The target was an ArsR family transcriptional regulator from Streptomyces.

Target sequence: MTTLRDRRVYRHAVLRCLYGAMERNRPEVSGTALREQLGLPDDDLGAACTYLVDEGLIMVDWTSHGTPATASLTHEGIRVMEGEEESDEAGPQG

Starting minibinder sequence: SEEEEKARLRERILDLVERMLERGGITPEFLAIFAAATRARIGNESPEVLREAVRKMEEYLANN

Folding the sequences together gives this model.
Amino acid sequence: MTTLRDRRVYRHAVLRCLYGAMERNRPEVSGTALREQLGLPDDDLGAACTYLVDEGLIMVDWTSHGTPATASLTHEGIRVMEGEEESDEAGPQG
Amino acid sequence: SEEEEKARLRERILDLVERMLERGGITPEFLAIFAAATRARIGNESPEVLREAVRKMEEYLANN
Repeated sequence: MTTLRDRRVYRHAVLRCLYGAMERNRPEVSGTALREQLGLPDDDLGAACTYLVDEGLIMVDWTSHGTPATASLTHEGIRVMEGEEESDEAGPQG
Repeated sequence: SEEEEKARLRERILDLVERMLERGGITPEFLAIFAAATRARIGNESPEVLREAVRKMEEYLANN
């Protein structure tokens, strides 16, 4: 049974995976790769991706079975992940 | 009991996963450890399998 804490972890893992792929110039990641890389069953991956789409953080092309075929970060998703890397960017003497 | 130990190990795995995600730097090594630990937790594996997943994650965090 997947808890609310589990769901938060899975969403974060999806974002991290997509961000890492983008850093390697692979802005789209297949749903198959996400499942294999994260070790998540379809239901958990689908729920995480749905949440992230609803938040405007990723874009997903869906299969006819409601699973992700491909996923990528939106501009807002990129900004969020960059913000996690740089929490204080007020500048050197600002 | 075995069930109590498994419950503790599964909670520990989740704690460690969160710490790994906070570190950033998603590499093939990170993903292999993450996926193995996640499969072990979701699959309700034996205490021995769960302990090994914990050890690998702790080692990863110590080295990164």

All structures and effects on binding described here were computed from a model of the interface, not measured.

## Variant 1: p.Ala35Gln

Ala35, in the binder's second helix, rested against target Leu38. With p.Ala35Gln, predicted affinity was far lower than that of the starting sequence, which remained the working design. The variant could not be placed reliably on the target. Glutamine may have been too long for a space that had held a methyl group.

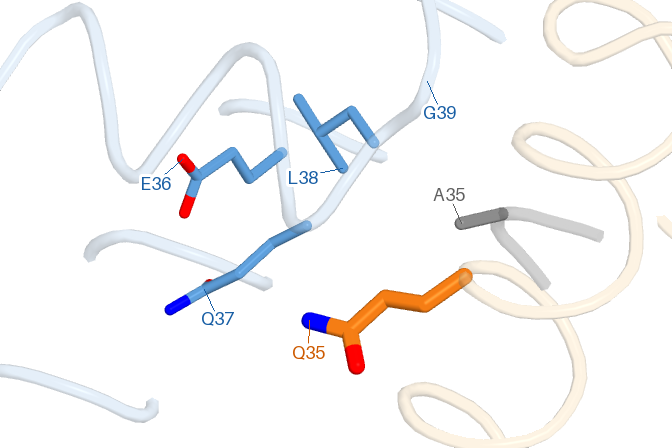
The p.Ala35Gln site, with the old side chain in gray, the new one in orange, and target Glu36, Gln37, Leu38 and Gly39 in blue. Only one of the repeated predictions is pictured each time, with dashes for its possible hydrogen bonds; the description keeps to bonds found in a majority of the models.

## Variant 2: p.Leu21Glu and p.Gly24Trp

Leu21, in the binder's first helix, lay against target His12, Ala13 and Arg16 and made a backbone hydrogen bond to Arg16, which Gly24 in the binder's loop just grazed. For the variant with both replacements, modelled binding deteriorated sharply, and the pair was dropped. No dependable bound arrangement emerged. Burying a charge or crowding the loop could each have been responsible.

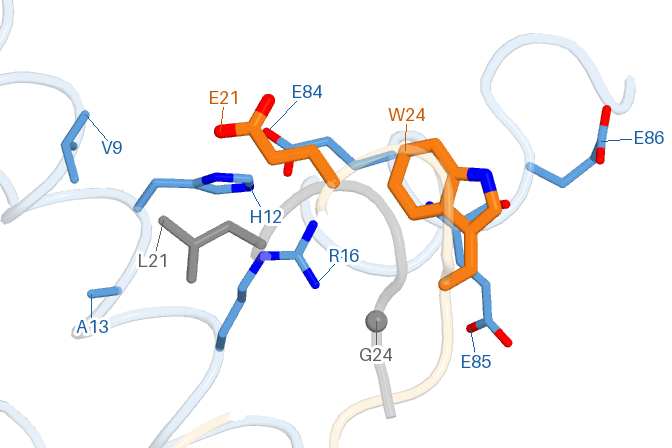
The p.Leu21Glu and p.Gly24Trp sites, with target residues including Val9, His12, Ala13 and Arg16.

## Variant 3: p.Arg39Thr

Binder Arg39, in the second helix, hydrogen-bonded to the backbone of target Glu36 and leaned on target Gly39. After p.Arg39Thr, the binder was predicted to hold on more loosely than the working design, which was retained. Thr39 only brushed target Gly39, presumably being too short to supply the hydrogen bond.

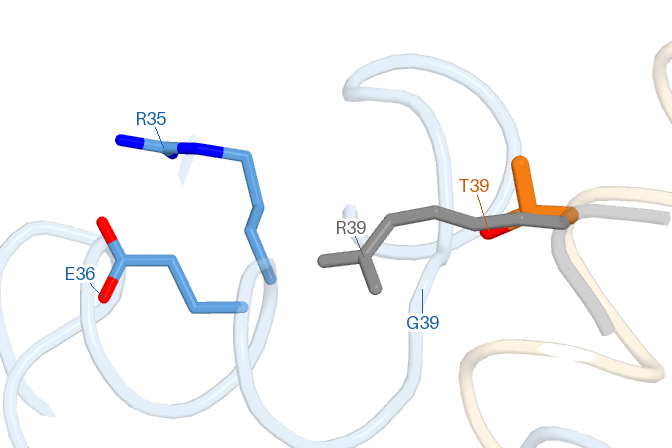
The p.Arg39Thr site with target Arg35, Glu36 and Gly39.

## Variant 4: p.Leu21Met and p.Leu31Ser

Binder Leu21 covered target His12, Ala13 and Arg16, while binder Leu31, in the second helix, met target Gln37. Following the two replacements, computed affinity decreased greatly relative to the working design, and neither was kept.

Met21 preserved the leucine's contacts, and Ser31 added a hydrogen bond to the target's Gln37 backbone. Despite some new packing elsewhere, binder Ile26 lost its backbone bond to target Arg24, and binder Arg39 let go of target Glu36 and Gly39. The binder may have shifted as a whole.

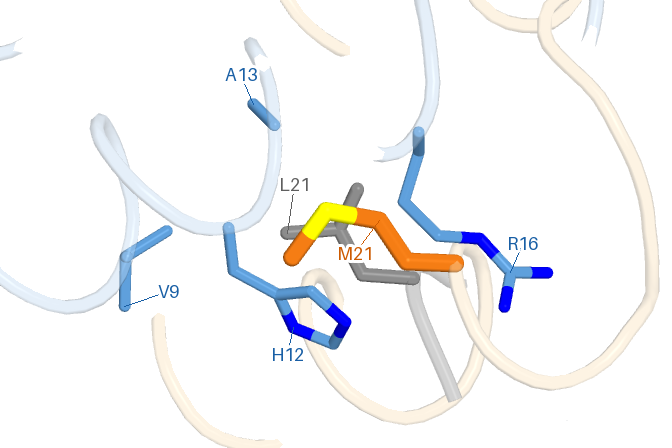
The p.Leu21Met site with target Val9, His12, Ala13 and Arg16.

## Variant 5: p.Asp15Thr

Asp15, in the binder's first helix, formed a salt bridge with target Arg5. The p.Asp15Thr variant's predicted affinity was higher than the working design's, and the replacement was carried forward. Thr15 hydrogen-bonded to the same arginine. Since binder Glu11 and Glu18 also paired with it, a neutral partner may have served better than another closely spaced negative charge.

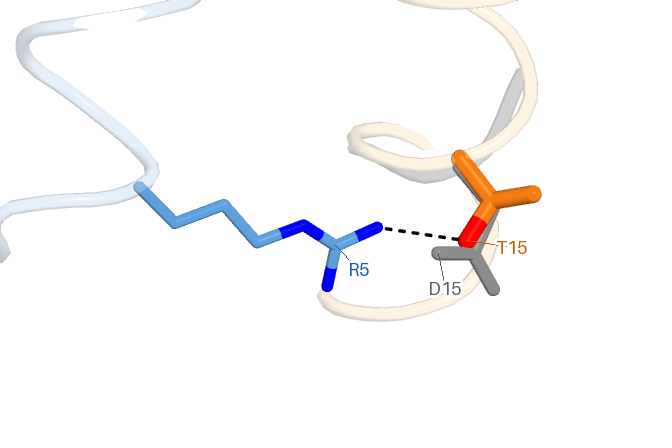
The p.Asp15Thr site with target Arg5.

## Variant 6: p.Leu14Gln and p.Phe34Ile

Binder Leu14, in the first helix, sat against target Arg5 and Val9, and binder Phe34, in the second, against target Ala13 and Leu38. For this variant, binding was expected to deteriorate severely, so the working design stood. The modelled placement was too uncertain to give contacts. One replacement added polarity and the other removed an aromatic ring, so either could have spoiled the hydrophobic face.

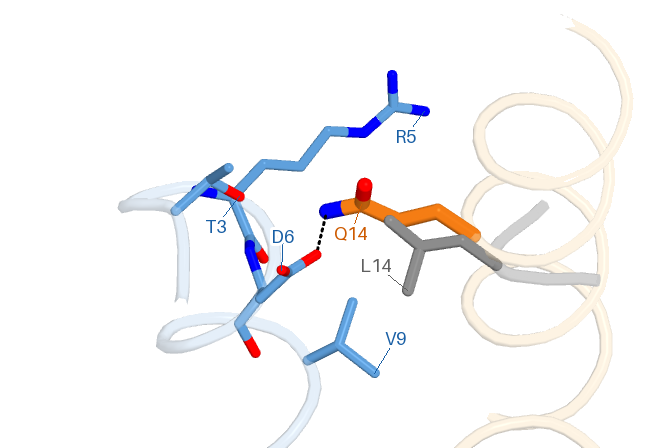
The p.Leu14Gln site with target Thr3, Arg5, Asp6 and Val9.

## Variant 7: p.Glu11Tyr

Glu11, in the binder's first helix, made a salt bridge with target Arg5. After p.Glu11Tyr, the modelled binder held on far more loosely than the working design, and glutamate stayed. Tyrosine hardly reached the arginine. Binder Glu18 gained packing there, but binder Ile26 lost its backbone bond to target Arg24. Charge apparently mattered more here than at position 15, where a hydrogen bond had taken its place.

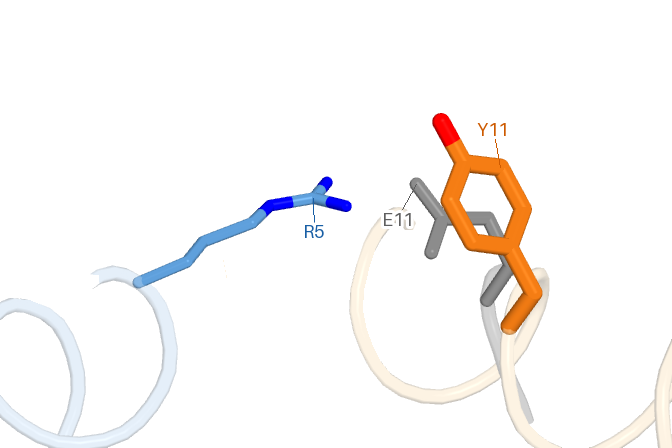
The p.Glu11Tyr site with target Arg5.

## Variant 8: p.Leu21Ala and p.Leu31Ser

These replacements shortened binder Leu21, which contacted target His12, Ala13 and Arg16, and binder Leu31, which contacted target Gln37. With the working design as reference, predicted affinity fell steeply, and both were discarded.

Ala21 kept the backbone bond to target Arg16 but packed only against Ala13, while Ser31 still met target Gln37. Binder Arg39 and Arg41 lost hydrogen bonds to target Glu36 and Tyr10, respectively. Reduced nonpolar coverage was a plausible cause, although the cost could not be assigned to either replacement.

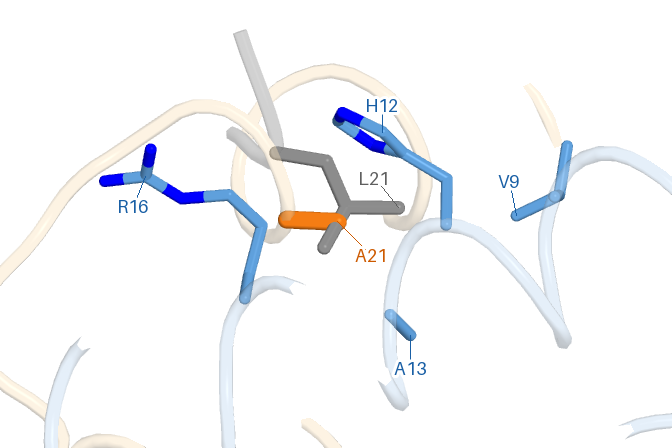
The p.Leu21Ala site with target Val9, His12, Ala13 and Arg16.

## Variant 9: p.Ala35Ser

This replacement added a hydroxyl to binder Ala35, which rested on target Leu38. The variant's computed affinity was higher than the working design's, and serine was adopted. Ser35 lightly touched the target from Glu36 through Gly39, while binder Arg41 lost its hydrogen bond to target Tyr10. The contacts did not explain the gain, though a small polar group may have suited the exposed backbone where this target helix ended.

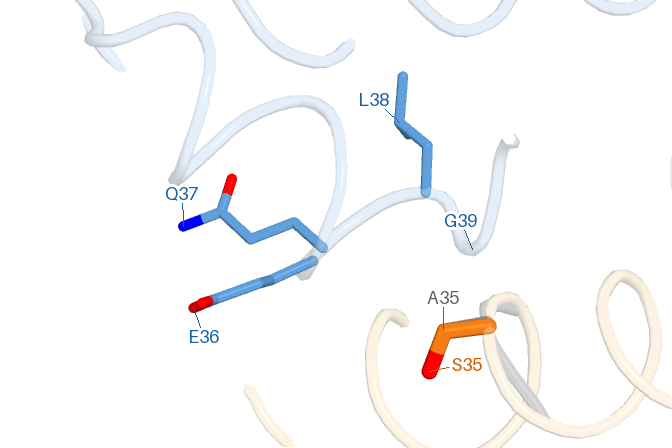
The p.Ala35Ser site with target Glu36, Gln37, Leu38 and Gly39.

## Variant 10: p.Gly24Phe and p.Arg39Gln

Binder Gly24 skimmed target Arg16, and binder Arg39 engaged target Gly39 and the Glu36 backbone. With both replaced, predicted binding deteriorated greatly, and the working design was unchanged. Phe24 made a backbone hydrogen bond to target Arg16, whereas Gln39 kept only the Gly39 contact. The lost bond may have contributed, as may loop strain, since glycine can adopt backbone angles that other residues resist.

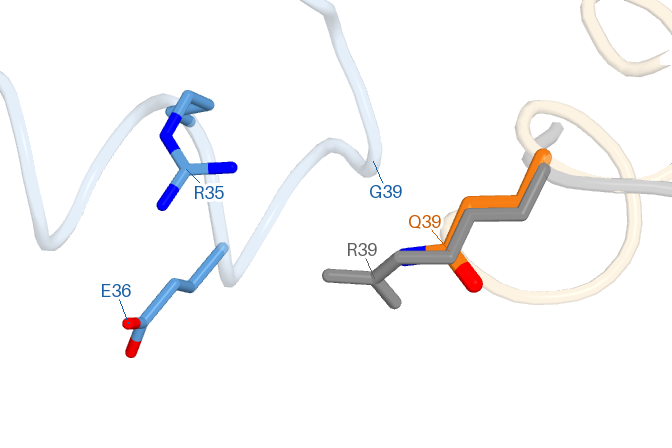
The p.Arg39Gln site with target Arg35, Glu36 and Gly39.

## Variant 11: p.Val17Leu and p.Ile26Thr

Val17, in the binder's first helix, had marginal contact with target Val9, and Ile26, in its loop, lay against target Arg16. After these replacements, the binder was predicted to hold on more tightly than the working design, and both were carried forward.

Leu17 and Thr26 made much the same contacts as their predecessors. Elsewhere, binder Leu21 reached target Val9, binder Ser35 settled against target Leu38, and binder Thr38 hydrogen-bonded to that leucine's backbone. The pair may have seated both helices better, but neither replacement could be credited alone.

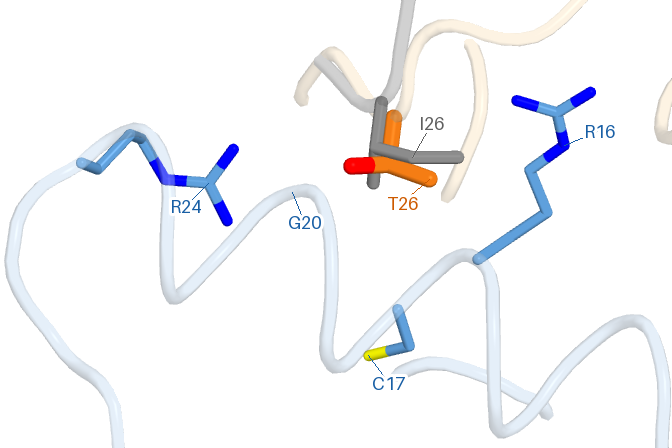
The p.Ile26Thr site with target Arg16, Cys17, Gly20 and Arg24.

## Variant 12: p.Arg39His and p.Ile42Val

Binder Arg39 contacted target Glu36 and Gly39, and Ile42, a helical turn further along the binder, met target Pro41. Following the replacements, modelled affinity decreased relative to the working design, and the pair was set aside. Val42 still met the proline, but His39 lost the hydrogen bond and scarcely touched target Gly39. That loss or valine's smaller surface may have outweighed new contacts made by binder Thr26 and Thr38.

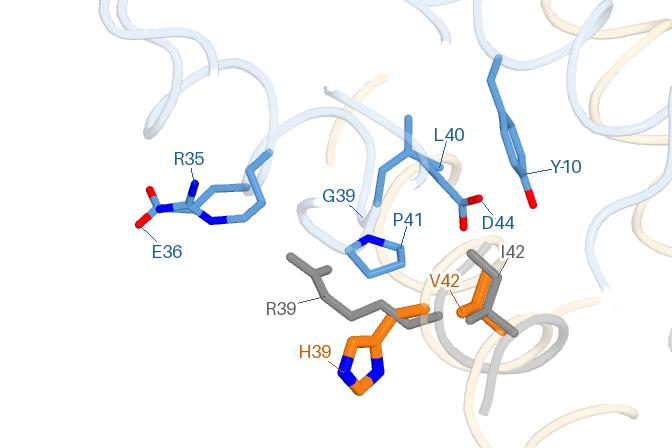
The p.Arg39His and p.Ile42Val sites, with target residues including Tyr10, Glu36, Gly39 and Pro41.

## Variant 13: p.Glu22His

Glu22, in the binder's first helix, made only glancing contact with target Arg16. The p.Glu22His variant's predicted affinity was about the same as the working design's, and it was not adopted. His22 lay against target His12, a contact that was perhaps too peripheral to matter.

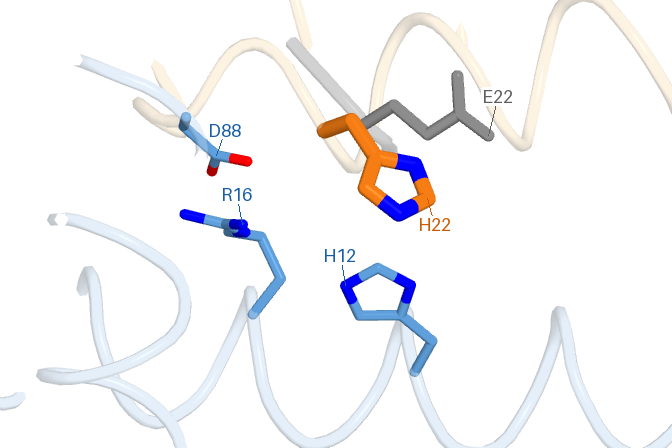
The p.Glu22His site with target His12, Arg16 and Asp88.

## Variant 14: p.Ser35Asn

Binder Ser35 sat against target Leu38. For the p.Ser35Asn variant, computed binding deteriorated sharply, so serine stayed. Asn35 kept that contact and hydrogen-bonded to the target's Gln37 backbone. However, binder Leu14 and Glu18 came away from target Val9, and binder Leu21 from target Ala13. The larger side chain may have tilted the binder, gaining a local bond at the expense of the first helix.

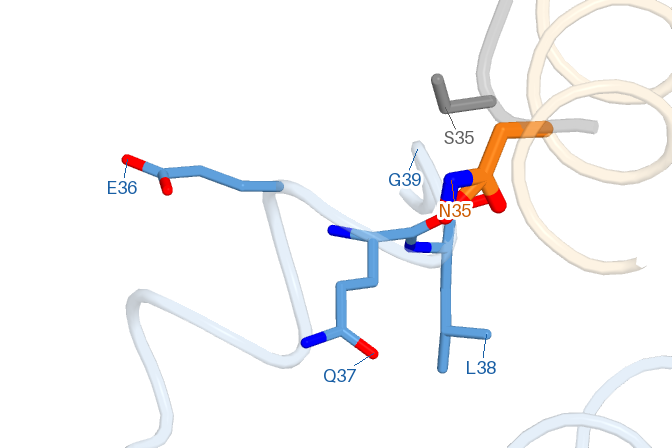
The p.Ser35Asn site with target Glu36, Gln37, Leu38 and Gly39.

## Variant 15: p.Arg39Thr

In the current working design, Arg39 still bonded to the target's Glu36 backbone and leaned on its Gly39. After p.Arg39Thr, the binder was expected to hold on about as tightly as before, and arginine was retained. Thr39 again only brushed target Gly39, while binder Ser35 gained contact with target Gln37. The same replacement had been costly in variant 3, so binder Ser35 and Thr38 may by now have shared the anchoring of this region.

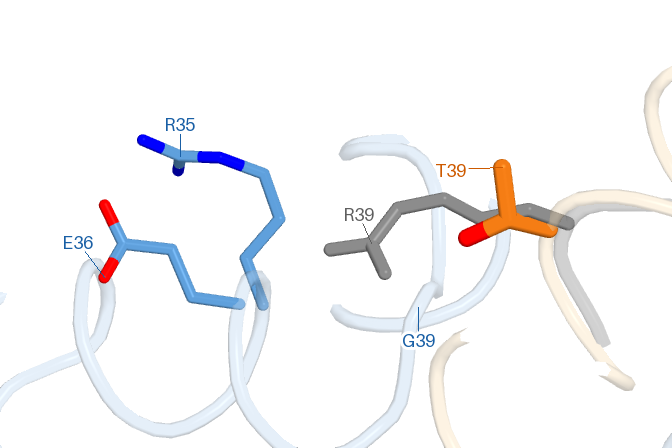
The p.Arg39Thr site with target Arg35, Glu36 and Gly39.

## Variant 16: p.Ser35Val

Here a branched, nonpolar residue replaced binder Ser35, the neighbour of target Leu38. Predicted affinity decreased greatly relative to the working design, and valine was rejected. Val35 pressed against target Gln37, Leu38 and Gly39, but binder Thr38 and Arg39 lost their hydrogen bonds to the target backbone. As with glutamine and asparagine, excess bulk was the likely problem.

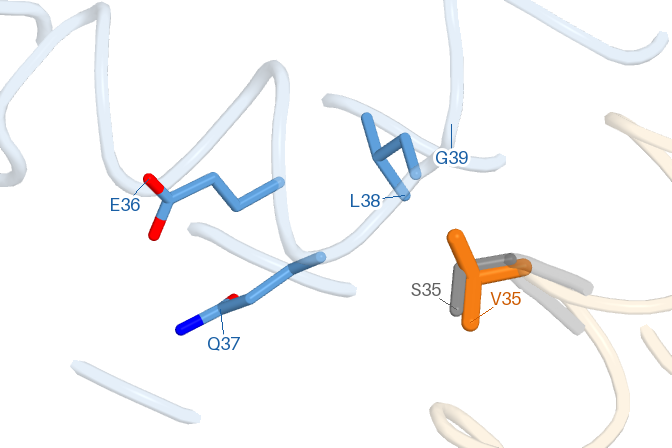
The p.Ser35Val site with target Glu36, Gln37, Leu38 and Gly39.

## Variant 17: p.Phe34Leu

Binder Phe34 bridged Ala13 and Leu38, on separate target helices. The p.Phe34Leu variant's modelled affinity was far lower than the working design's, and phenylalanine was kept. Leu34 reached only target Ala13. Although binder Leu17 and Thr26 gained contacts, binder Glu18, Leu21 and Leu31 lost packing against target Val9, Arg16 and Gln37, respectively. The position seemed to need the ring's reach as well as its hydrophobicity.

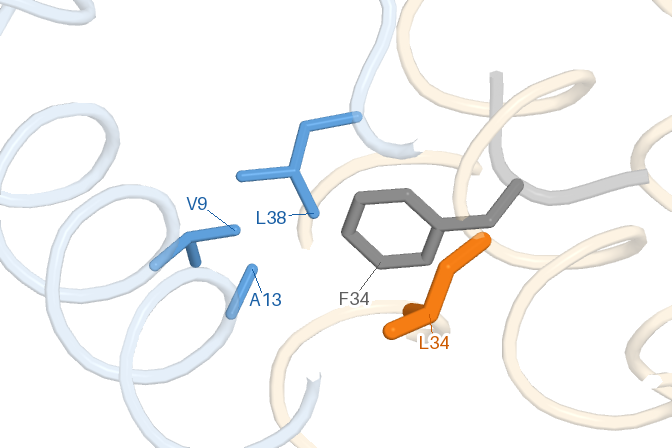
The p.Phe34Leu site with target Val9, Ala13 and Leu38.

## Variant 18: p.Leu21Met

Binder Leu21 now nestled among target Val9, His12, Ala13 and Arg16. For the p.Leu21Met variant, binding was predicted to deteriorate severely, and leucine stayed. Met21 kept the backbone bond to target Arg16 but packed only against His12 and Ala13. Nearby binder residues gained backbone bonds to that arginine, yet binder Leu14 and Glu18 left target Val9, and binder Thr38 lost its bond to target Leu38. Leucine's branched shape probably fitted this patch better than the flexible methionine.

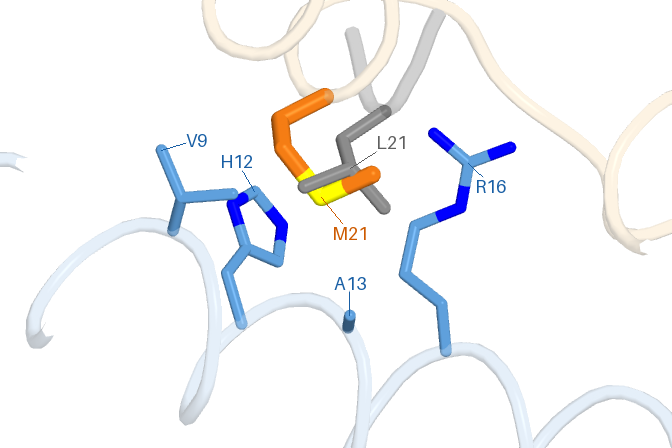
The p.Leu21Met site with target Val9, His12, Ala13 and Arg16.

## The final design and what the predictions favored

The best design was variant 11, which carried p.Asp15Thr, p.Val17Leu, p.Ile26Thr and p.Ala35Ser. It was predicted to bind far better than the starting design, and its interface was modelled with confidence.

Final sequence: SEEEEKARLRERILTLLERMLERGGTTPEFLAIFSAATRARIGNESPEVLREAVRKMEEYLANN

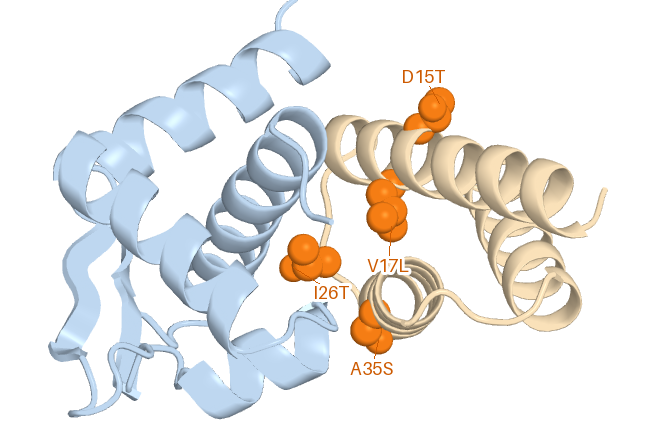
The whole final complex, with the target in pale blue, the binder in pale orange, and side chains that differ from the start as orange spheres.

The predictions favored a hydrophobic centre of closely matched shape: binder Leu21 against target Val9, His12, Ala13 and Arg16, and binder Phe34 spanning target Ala13 and Leu38. Binder Leu14, Leu31 and Ile42 extended this face, but they were changed only in pairs, so their separate importance remained uncertain. The same held for binder Gly24 and for the favorable pairing of Leu17 with Thr26.

Around that centre, the predictions favored meeting target Arg5 with glutamates at binder positions 11 and 18 and a neutral threonine at 15. The target stretch from Glu36 to Gly39 was best served by a very small residue at binder position 35, preferably serine, with binder Thr38 and Arg39 bonding to its backbone. The need for that arginine depended on the rest of the design.

The changes to avoid, on these predictions, were extra bulk at binder position 35, loss of the salt bridge at 11, and even conservative replacements at 21 or 34. A new local contact was often of no help when packing or hydrogen bonds elsewhere were lost along with it.